The binder covered a mixed surface on the addiction module toxin RelE from the Microgenomates group. Strand residues and the C-terminal helix formed a largely hydrophobic patch, bordered by a lysine and by a loop carrying a tyrosine and an arginine. The binder was a 119-residue nanobody, numbered here sequentially along the chain rather than by an antibody scheme.

Target sequence: MRLTILGSARKQLKGLPKFKQIIVSQKIRALTTGKQISNVETLSGYRSVYRVRVGDYRIVYKRTIDEVCVVVIGHRKEAYKLLERLLG

Starting nanobody: QVQLVESGGGMVQPGGSLRLSCAASGFLFFMFMMSWVRRAPGKGPEWVSYIDSHGDSTLYADSVKGRFTISRDNAKNTLYLQMNSLKPEDTALYYCARLYPGSYEPAYWGQGTQVTVSS

Backbone model:
């Protein structure tokens, strides 16, 4: 399965403490395996767009049959604010 | 800022074909439902077609069904409308529209591209 991480999300990932980068990166890789993922919710009004929790962090992504595209990574409130800005 | 720029309009004879394009920028195009809307001279807006964010679910107004095909290329942030078997009643200003999340209501519109079908 193809993995794309948008530039803004890549920047957010690199800005995390190293320990958190490892945990979040492991979760992102798990999204590409096709296995069931816990703590996943749909993002209302957006087809195939999901939010998954990793501790106090959130990962927002779109998943199609052959691709996972990570849109936002961050703490609960910060992830929401960035998402609103990117949505336009 | 959200920008939608339509192109590909022009003058064509009845029975002819045109392909409209809409270049999208300033937002995550691949996350949004999109639509084509047209406005004929002296009339209000008329919905033409809808396409979901994936590009695999489409709807058409009865007046264009079987003649028009909506499509999108999410890698190029572009929406298309292939118009075949054009009729004089298809003459209108055609707008590319971004819909509200979870709704078929237009939220943003481009400037439009003129399509004129006449002998």
């Amino acid at each position: 399965m193809r993995l794309t991480i948008l530039g803004s999300a890549r920047k957010q990932l690199k800005g995390l403490p190293k320990f958190k980068q490892i945990i979040v990166s492991q979760k992102i890789r798990a999204l590409t395996t096709g296995k069931q993922i816990s703590n996943v919710e749909t993002l209302s009004g957006y087809r195939s767009v999901y939010r998954v929790r990793v501790g106090d962090y959130r990962i927002v992504y779109k998943r199609t049959i052959d691709e996972v595209c990570v849109v936002v990574i961050g703490h609960r409130k910060e992830a929401y604010k960035l998402l609103e800005r990117l949505l336009g | 800022q959200v920008q939608l720029v339509e192109s590909g309009g022009g003058m064509v004879q009845p029975g002819g074909s045109l392909r409209l394009s809409c270049a999208a920028s300033g937002f995550l195009f691949f996350m949004f439902m999109m639509s084509w809307v047209r406005r004929a001279p002296g009339k209000g807006p008329e919905w033409v077609s809808y396409i979901d964010s994936h590009g695999d679910s489409t709807l058409y107004a009865d007046s264009v069904k079987g003649r028009f095909t909506i499509s999108r290329d999410n890698a190029k942030n572009t929406l298309y409308l292939q118009m075949n078997s054009l009729k004089p009643e298809d003459t209108a200003l055609y707008y590319c529209a971004r819909l509200y999340p979870g709704s078929y209501e237009p939220a943003y519109w481009g400037q439009g591209t003129q399509v004129t079908v006449s002998s």

At the start, the binder's CDR1 lay across the patch, with Leu28 on target Leu86, Phe30 on Lys62, Cys69 and Val71, and Met31 and Phe32 against Tyr46 and Leu87. In CDR2, Asp52 and Asp56 formed salt bridges with target Arg47. CDR3 reached the target's C-terminus through Arg98 and its Gly45 loop through Pro101 and Gly102.

Structures and binding changes alike were computed, reflecting how each predicted interface was rated, and nothing was measured. Each variant was made from, and compared with, the best design so far, called the parent.

## Variant 1: His54Asn

Evaluated His54Asn in CDR2. Predicted verdict: a gain. The histidine had rested against target Arg47 and Thr64 and hydrogen-bonded to Ser48. Asparagine gave up that packing, kept the Ser48 bond and added a hydrogen bond to Lys62. A compact amide, able to both donate and accept, probably suited these polar neighbours better than the ring. The mutation was carried forward.

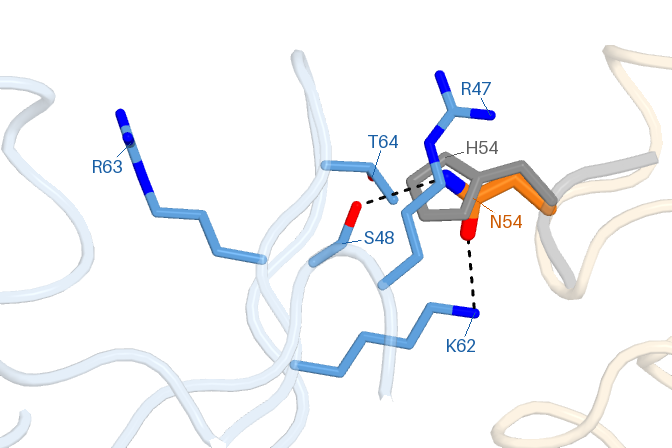
His54Asn near target Arg47, Ser48, Lys62 and Thr64, with the old side chain gray, the new one orange and target residues blue. Here and below, any dashes link polar atoms that lie close in one sampled model; a bond that most other predictions lack is treated as absent in the text.

## Variant 2: Met31Phe

The computed binding call for Met31Phe in CDR1 was a gain. Phenylalanine kept methionine's contacts with target Tyr46, Val49 and Leu87 and also reached Val71, suggesting that a rigid ring filled this hydrophobic hollow more fully. Elsewhere, binder Ser53 gained a hydrogen bond to target Lys62, while binder Arg98 lost its bond to the Gly88 backbone. This variant became the parent.

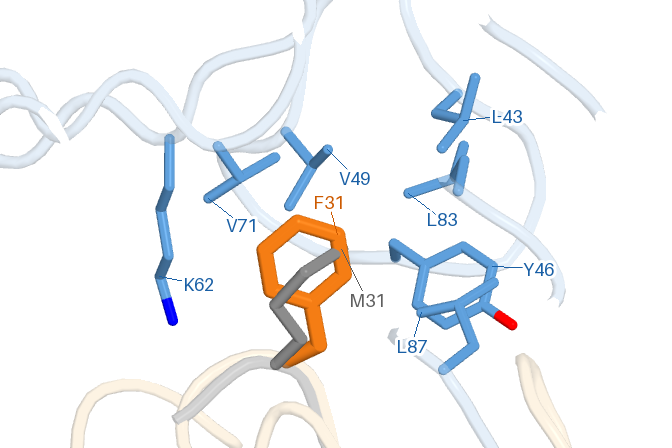
Met31Phe among target Tyr46, Val49, Val71 and Leu87.

## Variant 3: Phe31Trp

Bearing Phe31Trp, the binder was predicted to bind much less strongly. The indole retained phenylalanine's partners and extended to target Leu43, Val60 and Leu83, but neighbouring binder Phe30 came off Val71. Touching more of the target did not mean fitting it better, and the larger ring may have disturbed how CDR1 was seated. Phe31 stayed.

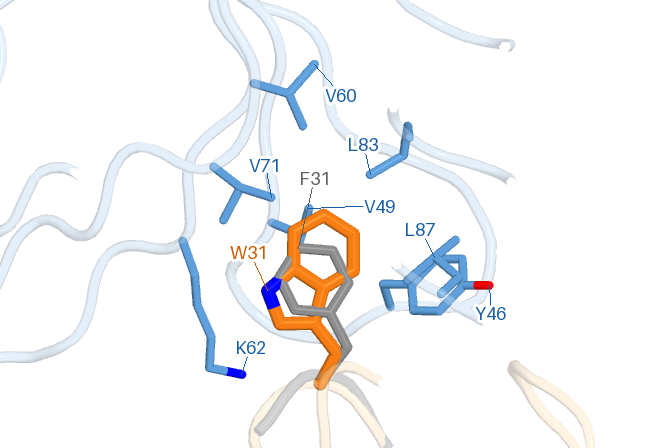
Phe31Trp with target Tyr46, Val49, Val60, Val71, Leu83 and Leu87.

## Variant 4: Ser53Glu

Carrying Ser53Glu in CDR2, the nanobody was expected to be a far weaker binder than the parent. Serine had hydrogen-bonded to target Lys62, whereas glutamate lay against Arg47 and formed no salt bridge with either. Binder Phe31 picked up Lys62, but Asn54 lost its bond to target Ser48 and Phe30 left Val71. Despite its complementary charge, glutamate seemed too long for this polar network, and Ser53 was kept.

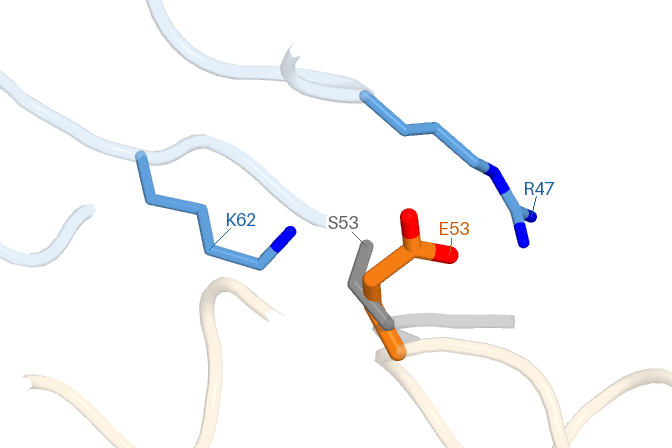
Ser53Glu beside target Arg47 and Lys62.

## Variant 5: Ser53Trp

When the binder took on Ser53Trp, the modelled result was a large loss of binding. The variant could not be placed reliably on the target, so its contacts were unknown. Together with the glutamate result, this suggested that position 53 needed a small side chain able to hydrogen-bond to target Lys62. The parent stood.

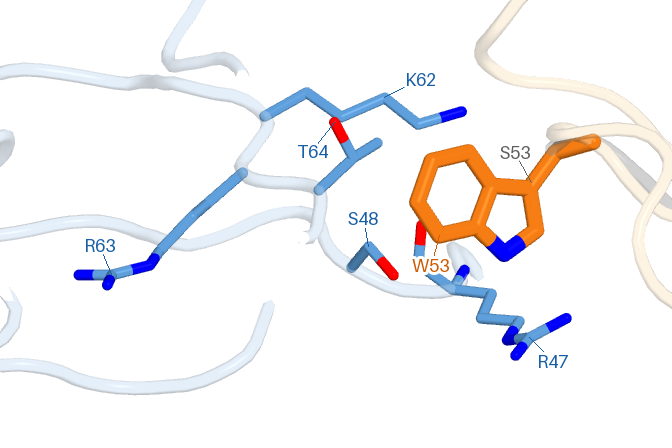
Ser53Trp laid onto the parent's pose, near target Arg47, Ser48, Lys62 and Thr64.

## Variant 6: Phe31Leu

Evaluated Phe31Leu. Predicted verdict: a large loss. Leucine touched only target Lys62, abandoning Tyr46, Val49, Val71 and Leu87. Binder Leu28 and Asp52 gained packing on target Leu6 and Arg47, respectively, but Phe30 lost Val71, Ser53 its bond to Lys62 and Asp56 its salt bridge to Arg47. Hydrophobicity alone appeared insufficient, since the short, branched chain probably lacked the reach of phenylalanine or methionine. The mutation was dropped.

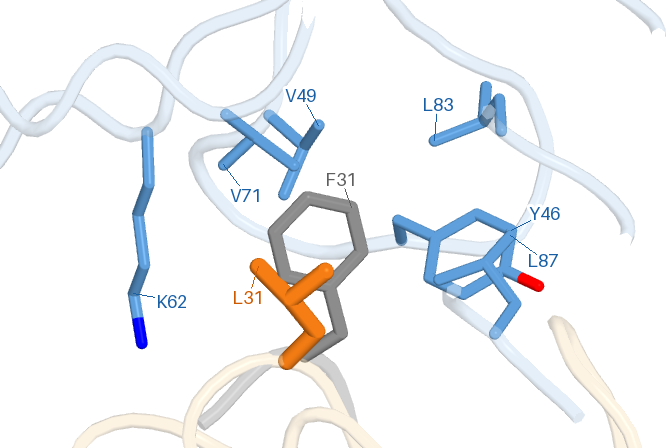
Phe31Leu with target Tyr46, Val49, Lys62, Val71 and Leu87.

## Variant 7: Phe31Tyr and Tyr108Asn

The computed binding call for Phe31Tyr in CDR1 with Tyr108Asn in CDR3 was a large loss. No dependable binding arrangement emerged. In the parent, Phe31 had occupied the hydrophobic hollow, while Tyr108 only grazed target Gly88. Burying a tyrosine hydroxyl without a partner could have been costly, but the effects of the two mutations could not be separated. Neither was kept.

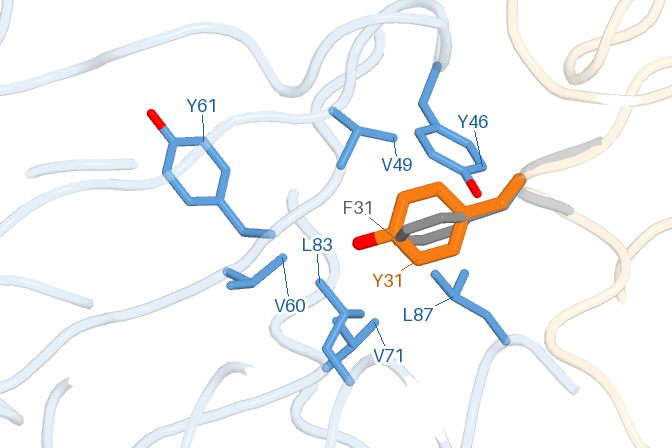
Phe31Tyr superimposed on the parent's pose, among target Tyr46, Val49, Val60, Val71 and Leu87.

## Variant 8: Arg98Ile and Tyr108Trp

Bearing Arg98Ile and Tyr108Trp in CDR3, the binder was predicted to hold the target far less strongly. Its position on the target became uncertain. Arg98 had hydrogen-bonded to the backbone of target Leu87, which an isoleucine side chain cannot do, and tryptophan added bulk where Tyr108 had brushed Gly88. Either change might have been responsible, and both were discarded.

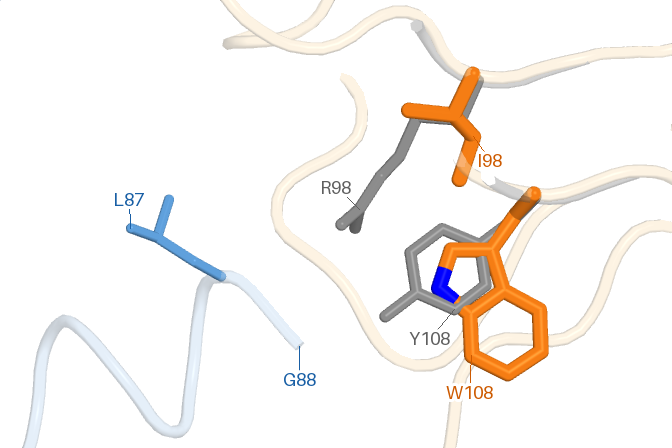
Arg98Ile and Tyr108Trp laid onto the parent's pose, by target Leu87 and Gly88.

## Variant 9: Arg98Gly

Carrying Arg98Gly alone, the nanobody was expected to bind far more weakly than the parent. The prediction did not settle on a bound orientation. Glycine removed the side chain that had bonded to the backbone of target Leu87, and may also have loosened the base of CDR3. Arginine plausibly suited this spot because the end of a helix exposes carbonyl oxygens to a long, positive donor. Arg98 was retained.

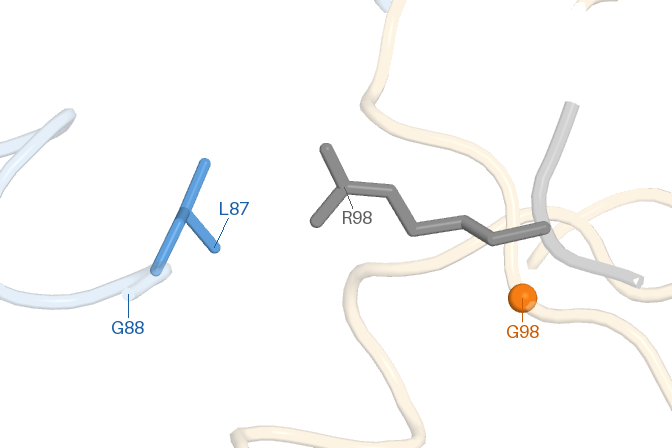
Arg98Gly next to target Leu87 and Gly88.

## Variant 10: Phe31Gln

When the binder took on Phe31Gln, the modelled result was a steep loss of binding. There was no trustworthy complex from which to read new contacts. A polar amide was probably a poor substitute for a ring lying among target Tyr46, Val49, Val71 and Leu87, where it would shed water for little return. The parent was unchanged.

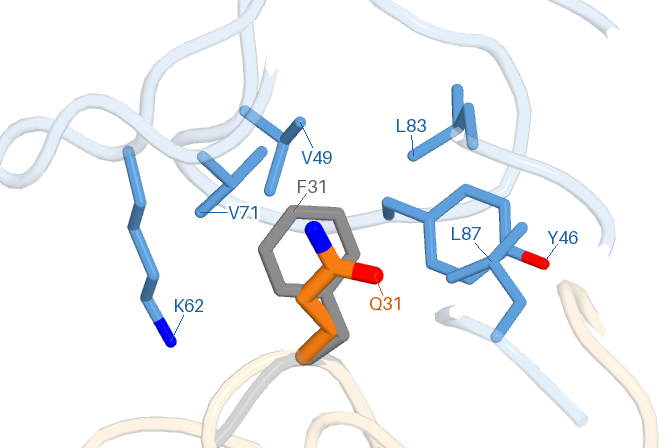
Phe31Gln overlaid on the parent's pose, with target Tyr46, Val49, Val71 and Leu87.

## Variant 11: Ser57Arg and Tyr100Arg

Evaluated Ser57Arg in CDR2 with Tyr100Arg in CDR3. Predicted verdict: a gain. Ser57 had made only glancing contact with target Arg47, and Tyr100 had no consistent partner. Neither arginine engaged the target persistently, and binder Phe30 lost its packing on Val71. The contacts did not explain the gain, and neither mutation could be credited alone. Both passed into the new parent.

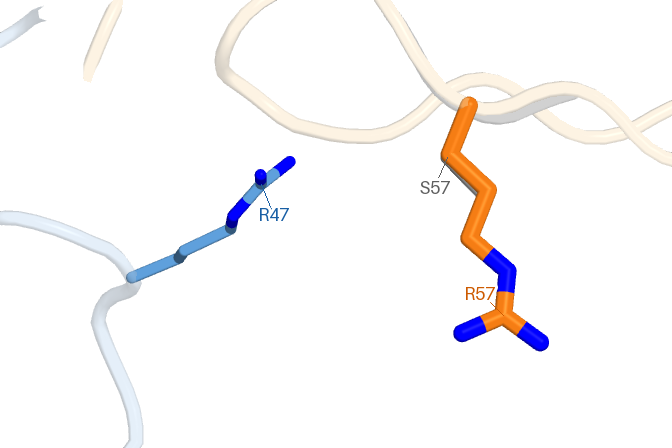
Ser57Arg near target Arg47.

## Variant 12: Asp56Gly

The computed binding call for Asp56Gly in CDR2 was a large loss. Aspartate had formed a salt bridge with target Arg47, and without it the binder had no well-defined placement. Losing that charge pair was a likely cause, perhaps compounded by glycine's flexibility in the loop. Asp56 stayed.

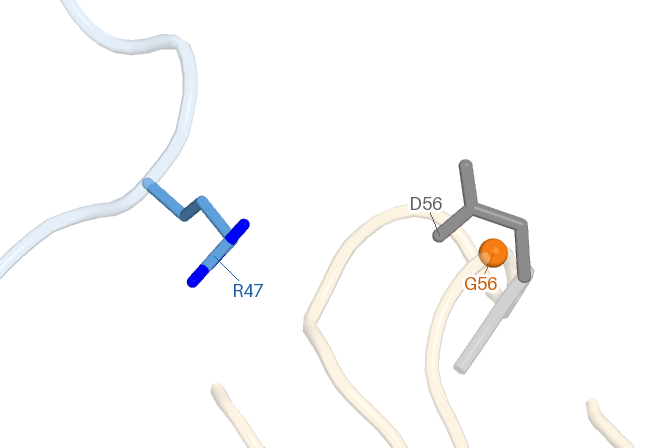
Asp56Gly beside target Arg47.

## Variant 13: Pro101Tyr

Bearing Pro101Tyr in CDR3, the binder was predicted to bind much more weakly. Proline had nestled against target Gly45 and Tyr46, but the variant's complex was too uncertain to interpret. The compact, rigid proline may have both fitted the target loop and positioned binder Gly102 for its backbone hydrogen bond to Gly45. The mutation was not kept.

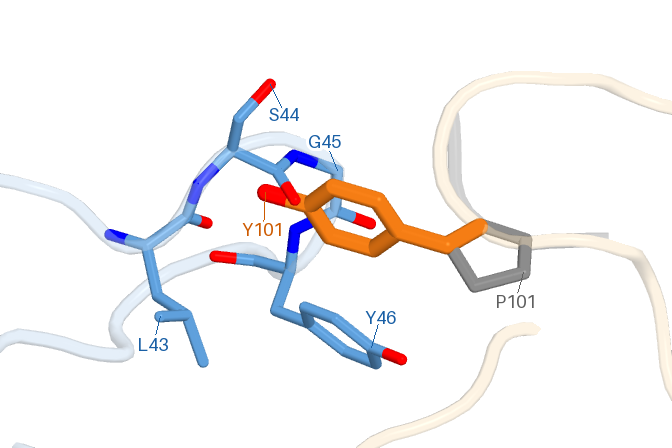
Pro101Tyr laid onto the parent's pose, along target Leu43, Ser44, Gly45 and Tyr46.

## Variant 14: Phe32Pro

Carrying Phe32Pro in CDR1, the nanobody was expected to be a much poorer binder than the parent. Phenylalanine had pressed against target Tyr46 and Leu87, whereas proline merely skimmed Tyr46. Binder Phe30 regained Val71, which did not compensate. The loss of aromatic cover over the patch probably mattered, and proline may also have strained the backbone. Phe32 was retained.

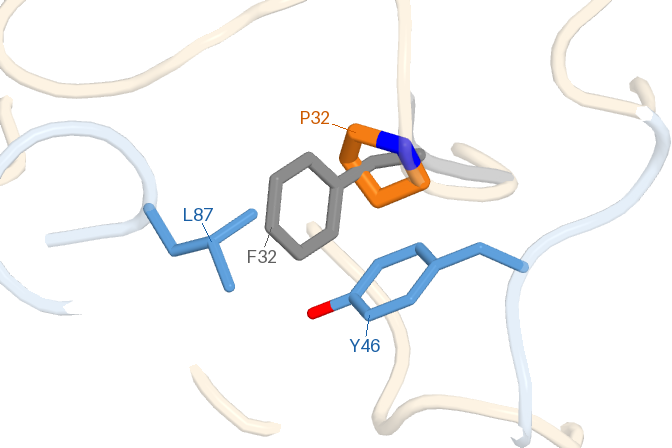
Phe32Pro with target Tyr46 and Leu87.

## Variant 15: Tyr104Arg

When the binder took on Tyr104Arg in CDR3, the modelled result was an improvement in binding. Neither tyrosine nor arginine had a lasting contact with the target, so the interface offered no explanation. An indirect effect on the shape of CDR3 was possible but unconfirmed. This variant became the parent.

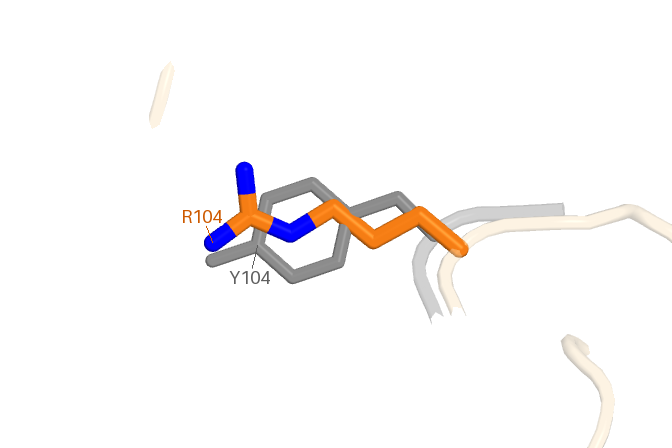
Tyr104Arg, with no target residue close enough to be drawn.

## Variant 16: Asn54Gly

Evaluated Asn54Gly. Predicted verdict: a large loss. In this parent, Asn54 leaned on target Arg47 and hydrogen-bonded to Ser48 and Lys62. With glycine, no reliable complex was obtained. Histidine had bonded to Ser48, asparagine also reached Lys62, and glycine had no side chain for either, so polar bridging seemed to be this position's role. Asn54 stayed.

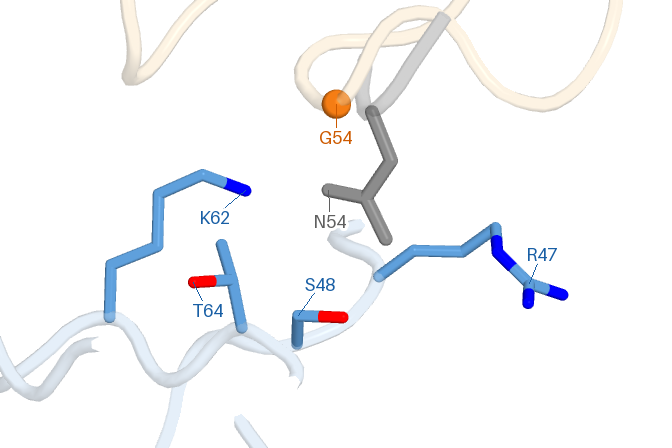
Asn54Gly near target Arg47, Ser48, Lys62 and Thr64.

## Variant 17: Phe30Trp

The computed binding call for Phe30Trp in CDR1 was a heavy loss. Phe30 had lain against target Lys62 and Cys69 and made a backbone hydrogen bond to Lys62. Where the variant sat was unresolved. The larger indole may not have fitted without displacing that backbone, and the parent was kept.

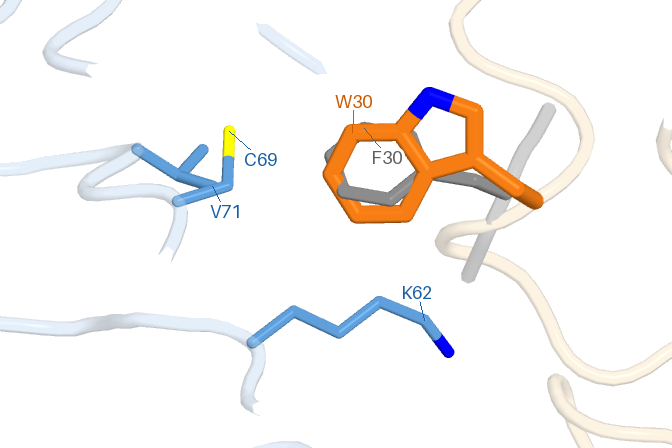
Phe30Trp by target Lys62, Cys69 and Val71.

## Variant 18: Arg98Asn

Bearing Arg98Asn, the binder was predicted to bind far less strongly. Arginine had hydrogen-bonded to the backbones of target Leu87 and Gly88, but asparagine scarcely reached Leu87, and the binder shifted. Its Leu28 moved from target Val71 to Leu6, and its Phe31 exchanged Tyr46 and Leu87 for Val60 and Leu83. In line with the other replacements here, arginine's length and charge appeared to help hold the binder in register. The mutation was dropped.

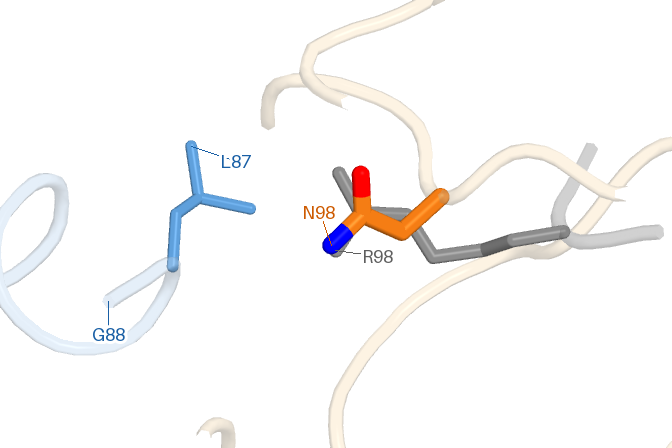
Arg98Asn next to target Leu87 and Gly88.

## The resulting design

The best design was variant 15, which carried Met31Phe, His54Asn, Ser57Arg, Tyr100Arg and Tyr104Arg. Its predicted binding was far better than that of the start, and its interface was modelled with confidence.

Final nanobody: QVQLVESGGGMVQPGGSLRLSCAASGFLFFFFMMSWVRRAPGKGPEWVSYIDSNGDRTLYADSVKGRFTISRDNAKNTLYLQMNSLKPEDTALYYCARLRPGSREPAYWGQGTQVTVSS

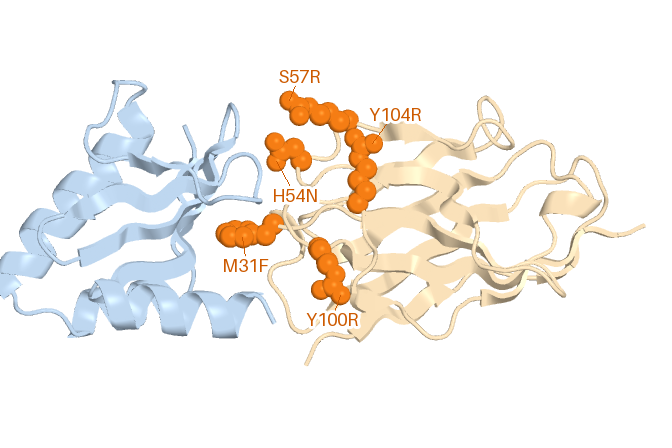
The whole final complex, with the target pale blue, the binder pale orange and side chains that differ from the start as orange spheres.

## What the predictions favored

On the hydrophobic patch, the predictions favored phenylalanines at binder positions 30, 31 and 32. Position 31, facing target Tyr46, Val49, Val71 and Leu87, appeared selective for shape: phenylalanine outperformed methionine, while tryptophan, leucine and glutamine fell far short of phenylalanine.

At the polar border, they favored a small Ser53 bonding to target Lys62, an amide at 54 linking Ser48 and Lys62, and an acidic Asp56 paired with Arg47. Binder Asp52 also paired with Arg47 but was never varied. In CDR3, they favored the long, basic Arg98 at the target's C-terminal backbone and the compact Pro101 against its Gly45 and Tyr46.

Arginines at binder positions 57 and 100, introduced together, and at 104 brought predicted gains that the contacts did not explain. In the final complex Arg57 even lay against the like-charged target Arg47, so these gains supported no general rule about adding positive charge. The changes to avoid were tryptophan at 30, 31 or 53, glutamate at 53, proline at 32, tyrosine at 101, and trimming away the polar side chains at 54, 56 or 98.